Side-chain substitutions in a minibinder for an SgcJ/EcaC family oxidoreductase

The target is a bacterial SgcJ/EcaC family oxidoreductase.

Target sequence: MSANTDLVDAFVEAWAAKDVERIMGFFAPDAVYTNMPIDPPNEGLEAIRKTIEGFVGMAQRIEFVVKHTTENANGVVMNERIDRFLVGDKWAEAPVMGVFEIEGGRIKAWRDYFDLAAFQASMA

Starting binder sequence: GKKISAPAKLFILHIDIQRNNFDDEEFMRLLEEAFEENEDLEEPVVTLLKVNPDSTKKILEKAAKSDDPYADVARRLLARI

A model of the two together, with the target as the first chain:
């Protein structure tokens, strides 16, 4: 386990707590957060906060179920997750592959790869 | 397949709303569907008022001026601001 993988694990826990301020504290000031099927990227803290507040405010519960975590030689963390959101009385979920570029102990870039159509279908 | 609930449809749509990349008529249709299905959209719409107040308020004001039954829902939501 490394400092970078510990940081990403703590970030996942902040989402489960639905703690917007704690989540926001992980980002570098010029961070870019991208949900790859959804354009455009969230550039900078203002855009990132709006997206985070949307997800956190609309879901009664959030569970990012981490299956695997790895870190490459350049300090980039990647995790395989099932992201689950309780919306109304139904769990929406999708398999997600996340990539985290970390600088100075803060997330500089976060990219989530997932199938948007599969996520939508899970709500049926 | 099964019908997707209005709260779930709004959850999917909220990204487009935050990015001003949405169809006003789709949001209006979701308000109508929630009214007809007796579904509560209060918390999701309050969230949208927080994260994109200008676009969300504009749509609610348009709905509030209509003669449709869901106009009362829109007026109630606007009163929360």
């Amino acid at each position: 386990m490394s400092a970078n993988t510990d940081l990403v694990d703590a970030f996942v826990e902040a989402w489960a707590a639905k703690d917007v301020e704690r989540i926001m504290g992980f980002f570098a000031p010029d961070a870019v957060y991208t949900n790859m099927p959804i354009d455009p990227p969230n550039e900078g803290l203002e855009a990132i906060r709006k997206t985070i507040e949307g997800f956190v405010g609309m879901a009664q519960r959030i569970e990012f179920v981490v299956k695997h975590t790895t870190e490459n030689a350049n300090g980039v963390v990647m995790n395989e997750r099932i992201d689950r959101f309780l919306v109304g009385d139904k769990w929406a979920e999708a398999p997600v592959m996340g990539v985290f570029e970390i600088e100075g102990g803060r997330i500089k870039a976060w990219r989530d790869y997932f199938d948007l159509a599969a996520f939508q279908a899970s709500m049926a | 397949g099964k019908k997707i609930s209005a709260p779930a449809k709004l959850f999917i749509l909220h990204i487009d709303i935050q990015r001003n990349n949405f169809d006003d008529e789709e949001f209006m249709r979701l308000l109508e569907e929630a009214f007809e299905e007796n579904e509560d959209l209060e918390e999701p719409v309050v969230t949208l008022l927080k994260v994109n107040p200008d676009s969300t308020k504009k749509i609610l004001e348009k709905a509030a001026k209509s003669d449709d039954p869901y106009a009362d829902v829109a007026r109630r939501l606007l009163a929360r601001i």

All structures and outcomes here are computed predictions about the interface, and none has been checked by experiment.

Problem: The starting binder takes P to S at position 7 and R to Q at position 19, both in helix 1. How does this variant fare?

Solution: It is computed to be unfavorable. Originally, binder P7 grazes target V87 and binder R19 rests against target I38. The variant has no reliable placement on the target, so its contacts are unknown and neither substitution can be singled out. The starting design stays.

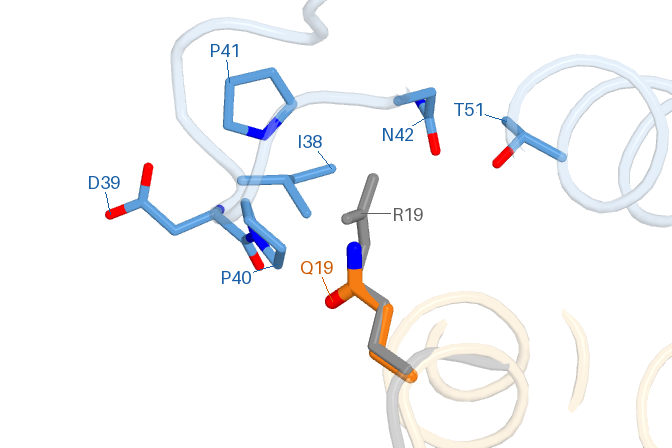
R to Q at binder position 19, with the old side chain in gray, the new one in orange, and target residues including I38, D39 and T51 in blue. Only one of the repeated predictions is pictured each time, with dashes for its possible hydrogen bonds; some don't hold up in repeat predictions, and the text doesn't count them.

Problem: What happens with R to L at position 19 alone?

Solution: This too is computed to be unfavorable and is dropped. Leucine might seem a good partner for target I38, but the complex becomes uncertain. Arginine's reach or charge may be useful in this particular design.

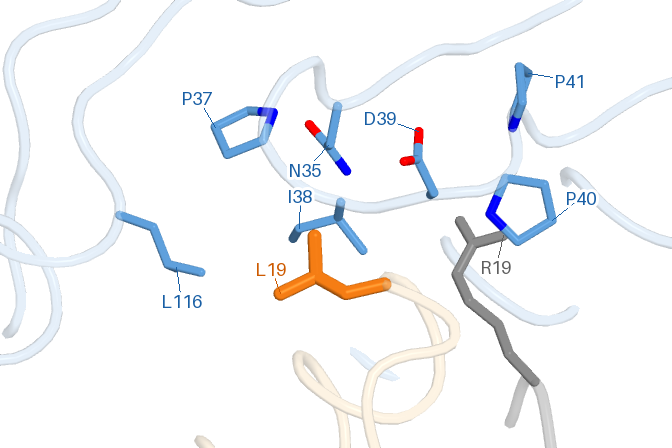
R to L at binder position 19, laid onto the earlier design's pose near target P37, I38 and L116.

Problem: A variant combines F to M at position 11, in helix 1, with V to N at position 51, in helix 3. What is the effect?

Solution: The pair is computed to be strongly unfavorable and is discarded. Binder F11 fills a hydrophobic pocket of target F55, M58, F85, V87, F119 and M123, while binder V51 leans on target K50 and E53. No dependable pose emerges afterward. Losing the ring, making position 51 polar, or both could be responsible.

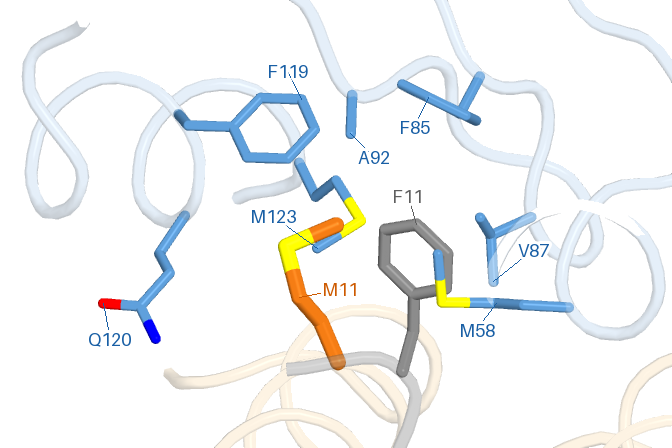
F to M at binder position 11, among target M58, F85, V87, F119 and M123.

Problem: How does F to I at position 11 do by itself?

Solution: It is computed to be strongly unfavorable, and F11 stays. The binder no longer settles convincingly on the target. Isoleucine is hydrophobic but shorter and branched near the backbone, which suggests that the pocket needs the size and flat shape of a ring.

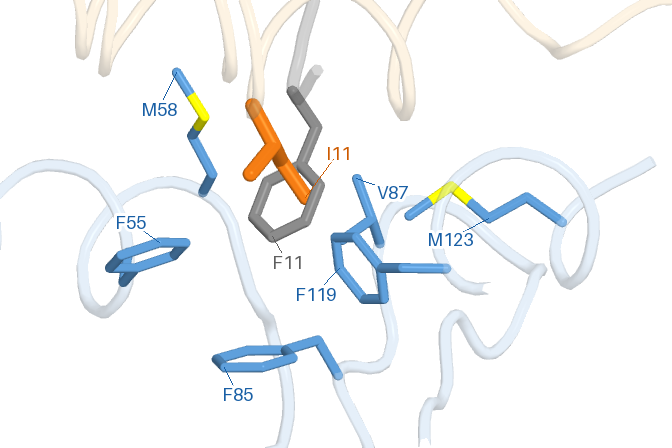
F to I at binder position 11, with target F55, M58, F85, V87, F119 and M123.

Problem: What follows from I to W at position 4, in the binder's opening loop, together with K to Y at position 50, in its helix 3?

Solution: The result is computed to be strongly unfavorable, so neither is kept. Beforehand, binder I4 lies against target A124 and binder K50 just reaches target E53. The new arrangement is unresolved. Tryptophan may be too bulky, or tyrosine may forfeit an attraction to the glutamate.

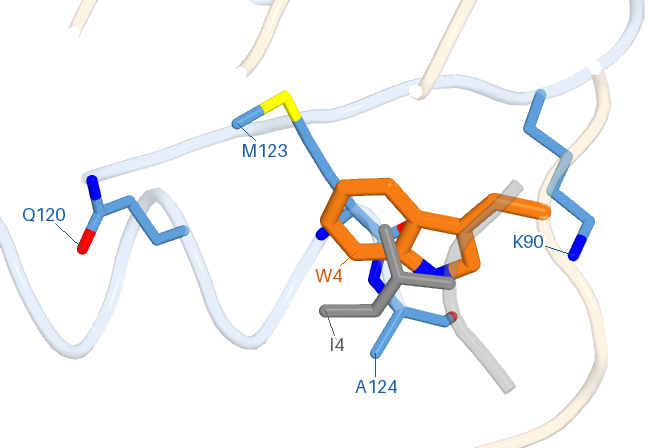
I to W at binder position 4, near target K90, Q120, M123 and A124.

Problem: Helix 1 receives H to M at position 14 and R to W at position 19. How does this compare with the starting design?

Solution: The variant is computed to be unfavorable and is set aside. Binder H14 had covered target G54, F55 and M58, with binder R19 beside target I38. A flexible chain may replace the histidine ring poorly, or tryptophan may crowd its site, but without a trustworthy pose both are conjecture.

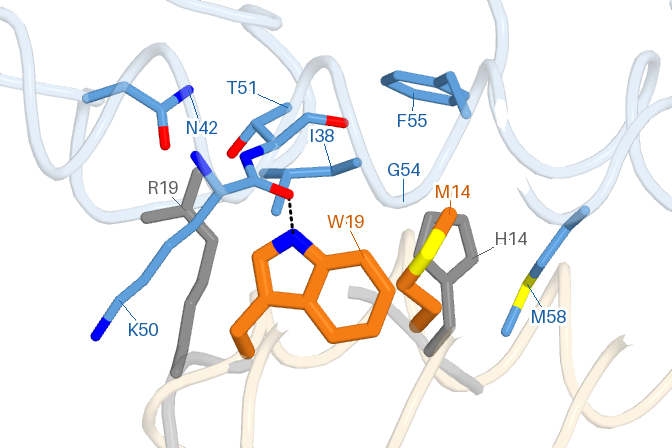
H to M at binder position 14 and R to W at 19, with target I38, G54, F55 and M58.

Problem: What about H to L at position 14 with its neighbor, I to K at position 15?

Solution: Together they are computed to be strongly unfavorable, and both are dropped. Binder I15 had touched target I38 and F55, next to the patch under binder H14. The variant cannot be placed with confidence. A charge among nonpolar groups is plausibly costly, although losing the ring at 14 may also matter.

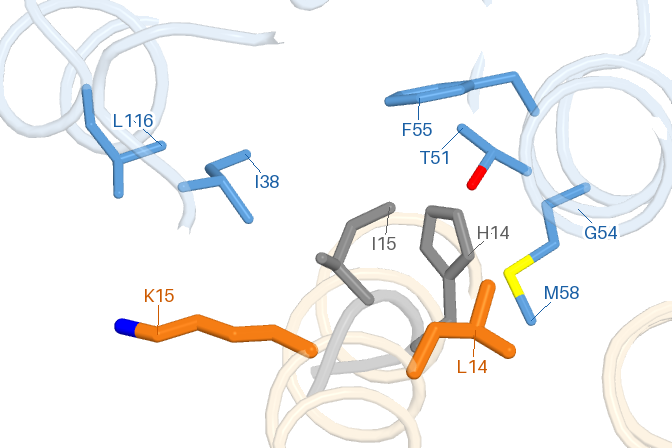
H to L at binder position 14 and I to K at 15, overlaid on the earlier pose with target I38, F55 and M58.

Problem: A variant carries L to F at position 10, in helix 1, and E to D at position 43, in helix 3. Which way does it go?

Solution: It is computed to be favorable and becomes the best design so far. Binder L10 only brushed target M58, whereas F10 packs against it, a pairing that suits aromatic rings and methionine sulfur. Binder D43 lightly meets target G57, where E43 had no steady partner, and binder P7 settles onto target V87. This comparison cannot divide the credit, and both substitutions carry forward.

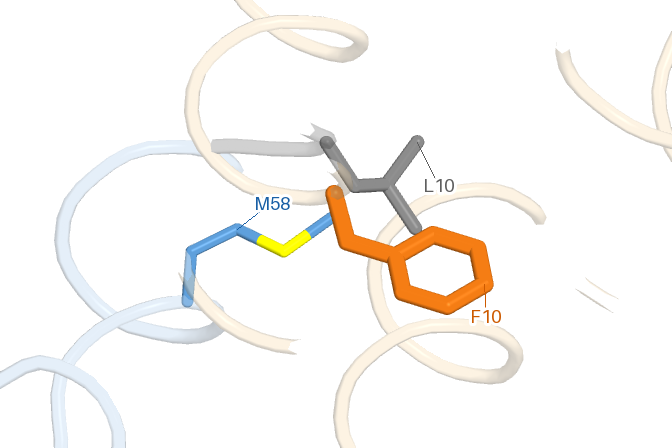
L to F at binder position 10, beside target M58.

Problem: Helix 3 now takes T to H at position 47 and V to E at position 51. What is the outcome?

Solution: This combination is computed to be strongly unfavorable and is not kept. Binder T47 had fitted against target G54, G57 and M58, hydrogen bonding to the G57 backbone, and binder V51 had touched target E53. The new pose is uncertain. Histidine may be too large for so close a fit, and glutamate may repel target E53.

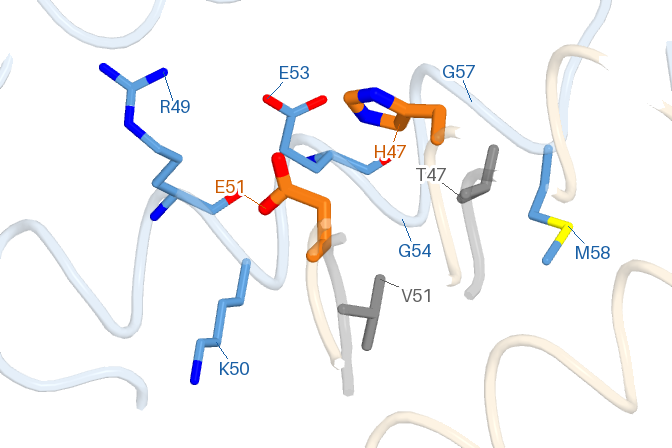
T to H at binder position 47 and V to E at 51, superimposed on the earlier pose with target E53, G54, G57 and M58.

Problem: How does the binder respond to P to Y at position 7 and D to N at position 43?

Solution: The change is computed to be strongly unfavorable, so P7 and D43 remain. Binder P7 had nestled against target V87 and G88, while binder D43 skimmed target G57. No clear docking is predicted afterward. Tyrosine may not fit where compact proline does, but the lost charge at 43 cannot be ruled out.

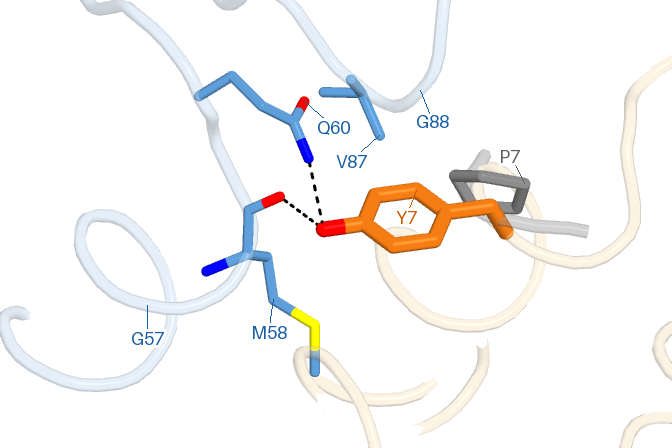
P to Y at binder position 7, near target M58, V87 and G88.

Problem: What comes of pairing H to F at position 14 with R to L at position 19?

Solution: The pair is computed to be favorable, and both join the best design so far. Binder F14 keeps histidine's contacts with target G54, F55 and M58 and adds T51. Binder L19 touches target L116 as well as I38. Nearby, binder Q18 gains packing on target I38 and a hydrogen bond to target T51, while binder I12 loses target Q120 and binder I15 loses target I38.

Since L19 alone was unfavorable in the starting design, its value seems to depend on its surroundings. The nonpolar ring at 14 may seat the helix so that leucine fits, though F14 is not tested alone.

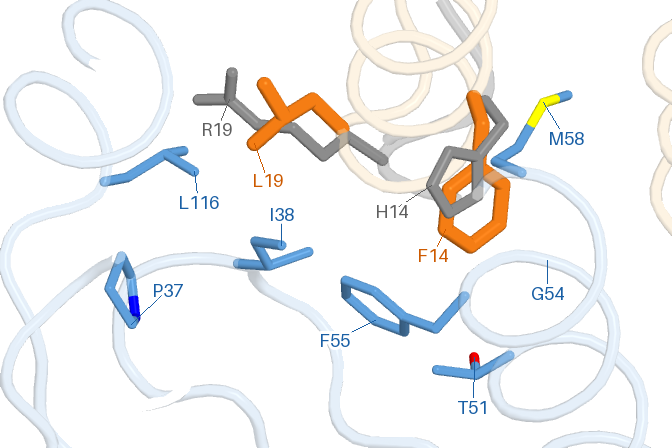
H to F at binder position 14 and R to L at 19, with target I38, T51, G54, F55, M58 and L116.

Problem: What does I to L at position 12, in helix 1, do?

Solution: It is computed to be favorable and is carried forward. Binder I12 touched target M123, and L12 reaches both M123 and Q120. Binder I15 also gains contact with target Q120. Leucine branches farther from the backbone and generally suits helices better, either of which could improve the fit.

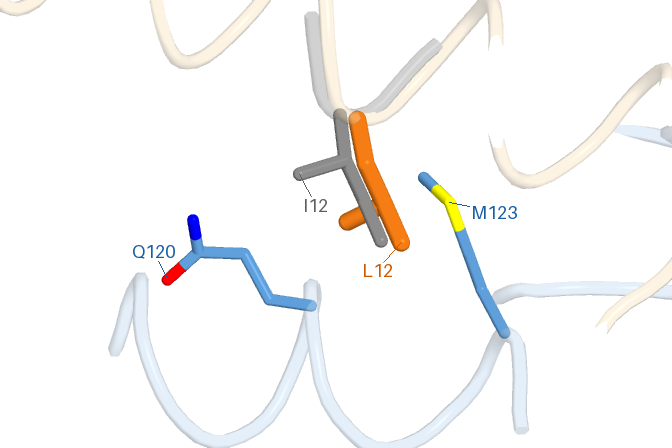
I to L at binder position 12, with target Q120 and M123.

Problem: The opening loop takes I to P at position 4. How does it compare with the best design so far?

Solution: The substitution is computed to be roughly neutral, and I4 is retained. Its packing against target A124 gives way to a glancing contact between proline and target M123. The A124 contact therefore appears to contribute little.

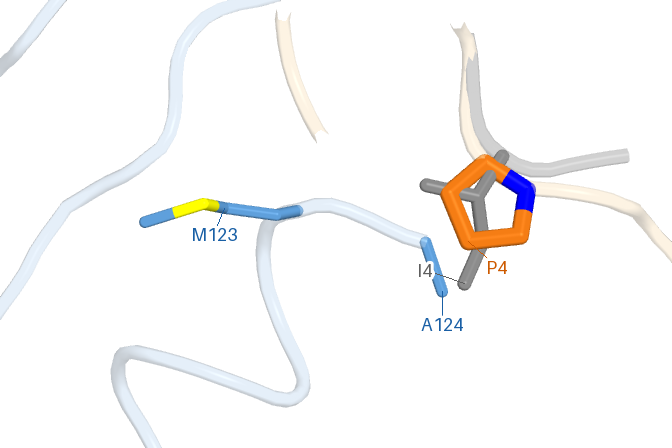
I to P at binder position 4, beside target M123 and A124.

Problem: What is the effect of A to M at position 8, in helix 1?

Solution: Methionine is computed to be unfavorable, so alanine stays. Binder A8 touches target M123, and M8 extends to target V87, K90 and A92 as well. However, binder I15 loses target L116 and Q120. The longer side chain may gain its contacts by propping the helix away from the target elsewhere.

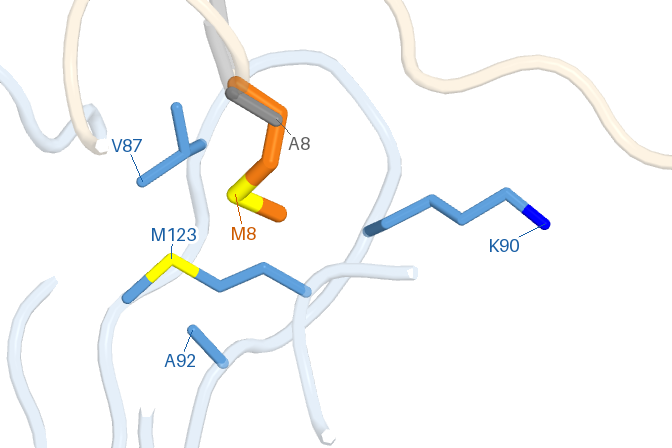
A to M at binder position 8, among target V87, K90, A92 and M123.

Problem: And if A to M at position 8 comes with T to V at position 47?

Solution: That variant is computed to be strongly unfavorable and is discarded. Binder M8 makes the same contacts as before. Binder V47 still meets target G54, G57 and M58, but has no hydroxyl to bond with the G57 backbone. Target E53 loses its salt bridge to binder K50 and its contact with binder V51, and binder I15 loses target L116. The setback exceeds that of M8 alone, suggesting that threonine's hydrogen bond helps position helix 3.

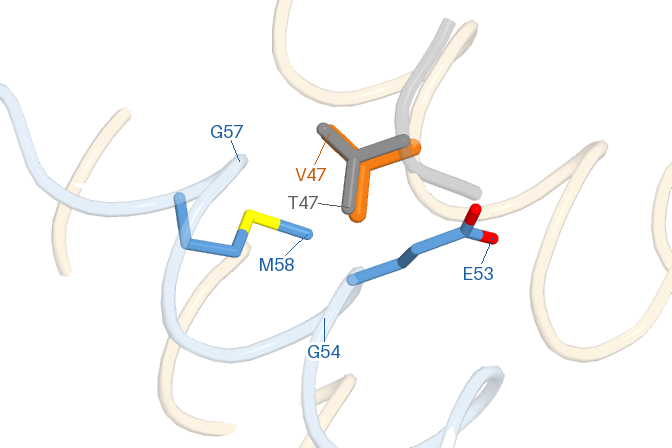
T to V at binder position 47, with target E53, G54, G57 and M58.

Problem: A variant has L to A at position 12 and, in helix 2, F to I at position 35. How does it fare?

Solution: It is computed to be strongly unfavorable, and neither is adopted. Binder L12 lay against target Q120 and M123, whereas A12 scarcely reaches M123. Position 35 has no lasting target contact with either side chain, so any effect there is presumably indirect, perhaps through the binder's own fold.

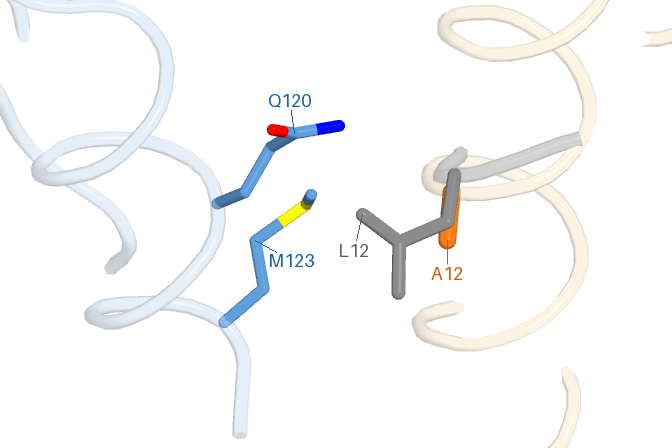
L to A at binder position 12, beside target Q120 and M123.

Problem: What if L to A at position 12 comes instead with K to R at position 3, in the opening loop?

Solution: This pairing is computed to be unfavorable and is also dropped. Position 3 makes no steady target contact before or after, and neither does the new A12. Binder A8 loses target M123, and binder I15 loses target Q120. Both A12 variants point to a need for leucine's bulk, although neither isolates it.

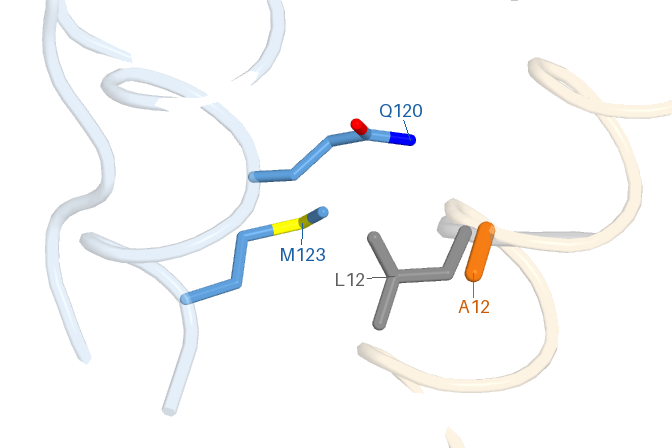
L to A at binder position 12, with target Q120 and M123 drawn.

Problem: What happens with F to L at position 10, which restores the starting residue?

Solution: The reversal is computed to be unfavorable, so F10 stays. Packing against target M58 dwindles to a light touch, binder F14 loses target T51, and the salt bridge from binder K50 to target E53 disappears. Because binder D43 is unchanged, this variant supports a contribution from the phenylalanine itself.

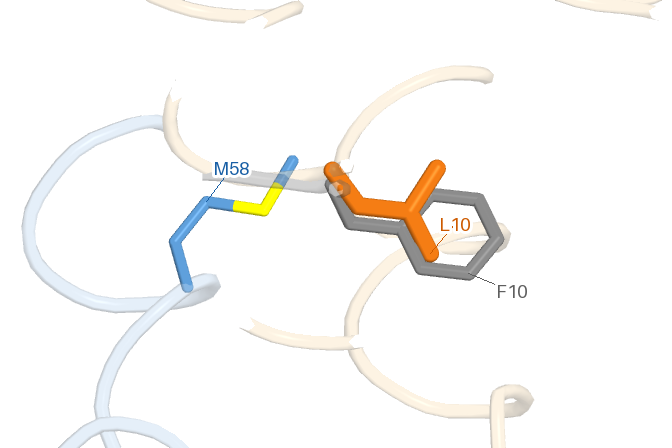
F to L at binder position 10, next to target M58.

Problem: Helix 1 takes A to M at position 8 and Q to M at position 18. What is the result?

Solution: The two are computed to be strongly unfavorable and are not kept. Binder M8 again reaches target V87, K90, A92 and M123. Binder M18 retains target I38 and gains F55, but gives up glutamine's packing and hydrogen bond with target T51. Binder I15 loses target F55 and L116. As M8 alone costs less, the polar link from position 18 probably matters.

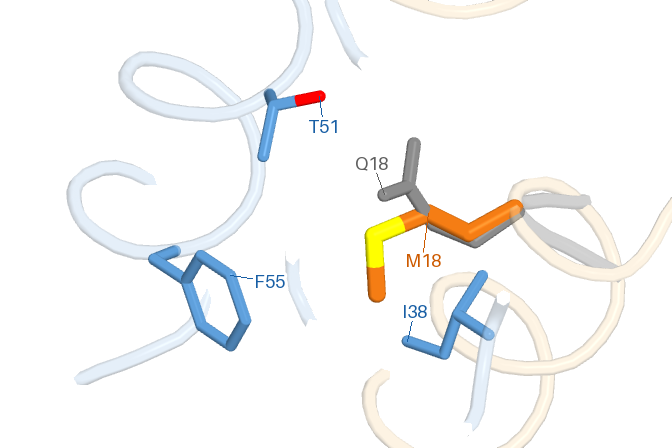
Q to M at binder position 18, with target I38, T51 and F55.

The best design overall carries L to F at position 10, I to L at position 12, H to F at position 14, R to L at position 19 and E to D at position 43. It is computed to be strongly favorable relative to the start, with a confidently predicted interface.

Final binder sequence: GKKISAPAKFFLLFIDIQLNNFDDEEFMRLLEEAFEENEDLEDPVVTLLKVNPDSTKKILEKAAKSDDPYADVARRLLARI

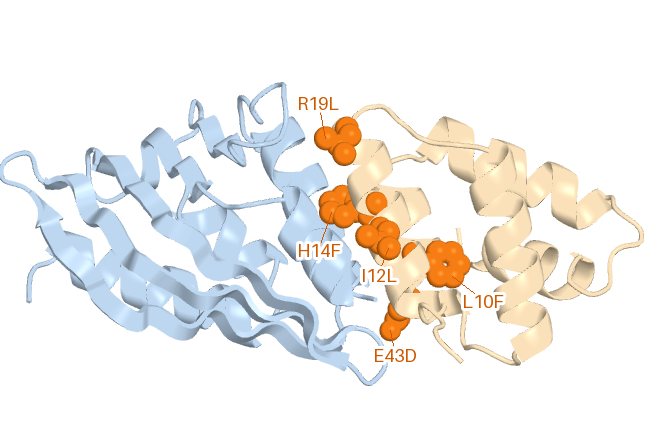
The whole final complex, with the target in pale blue, the binder in pale orange and the side chains that differ from the start as orange spheres.

For this target, the predictions favor a largely hydrophobic face on binder helix 1. Phenylalanine at 11 fills the pocket of target F55, M58, F85, V87, F119 and M123, and further rings at 10 and 14 adjoin target M58. Leucine at 12 meets target Q120 and M123, and isoleucine at 15 covers target F55, L116 and Q120. Leucine at 19 is favored only in the later design, alongside binder F14.

The predictions also favor keeping specific polar links: binder Q18 to target T51, binder T47 to the backbone of target G57, and binder K50 to target E53. Position 8 does better small, and proline at 7 is worth retaining, while loop position 4 accepts isoleucine or proline.

They argue against removing the rings at 10 and 11 or placing methionine at 8, despite its extra contacts. Less certainly, because the evidence comes from paired substitutions, they disfavor bulky aromatics at 4 and 7, alanine at 12, lysine at 15, glutamate at 51, and nonpolar replacements for the hydrogen-bonding side chains at 18 and 47.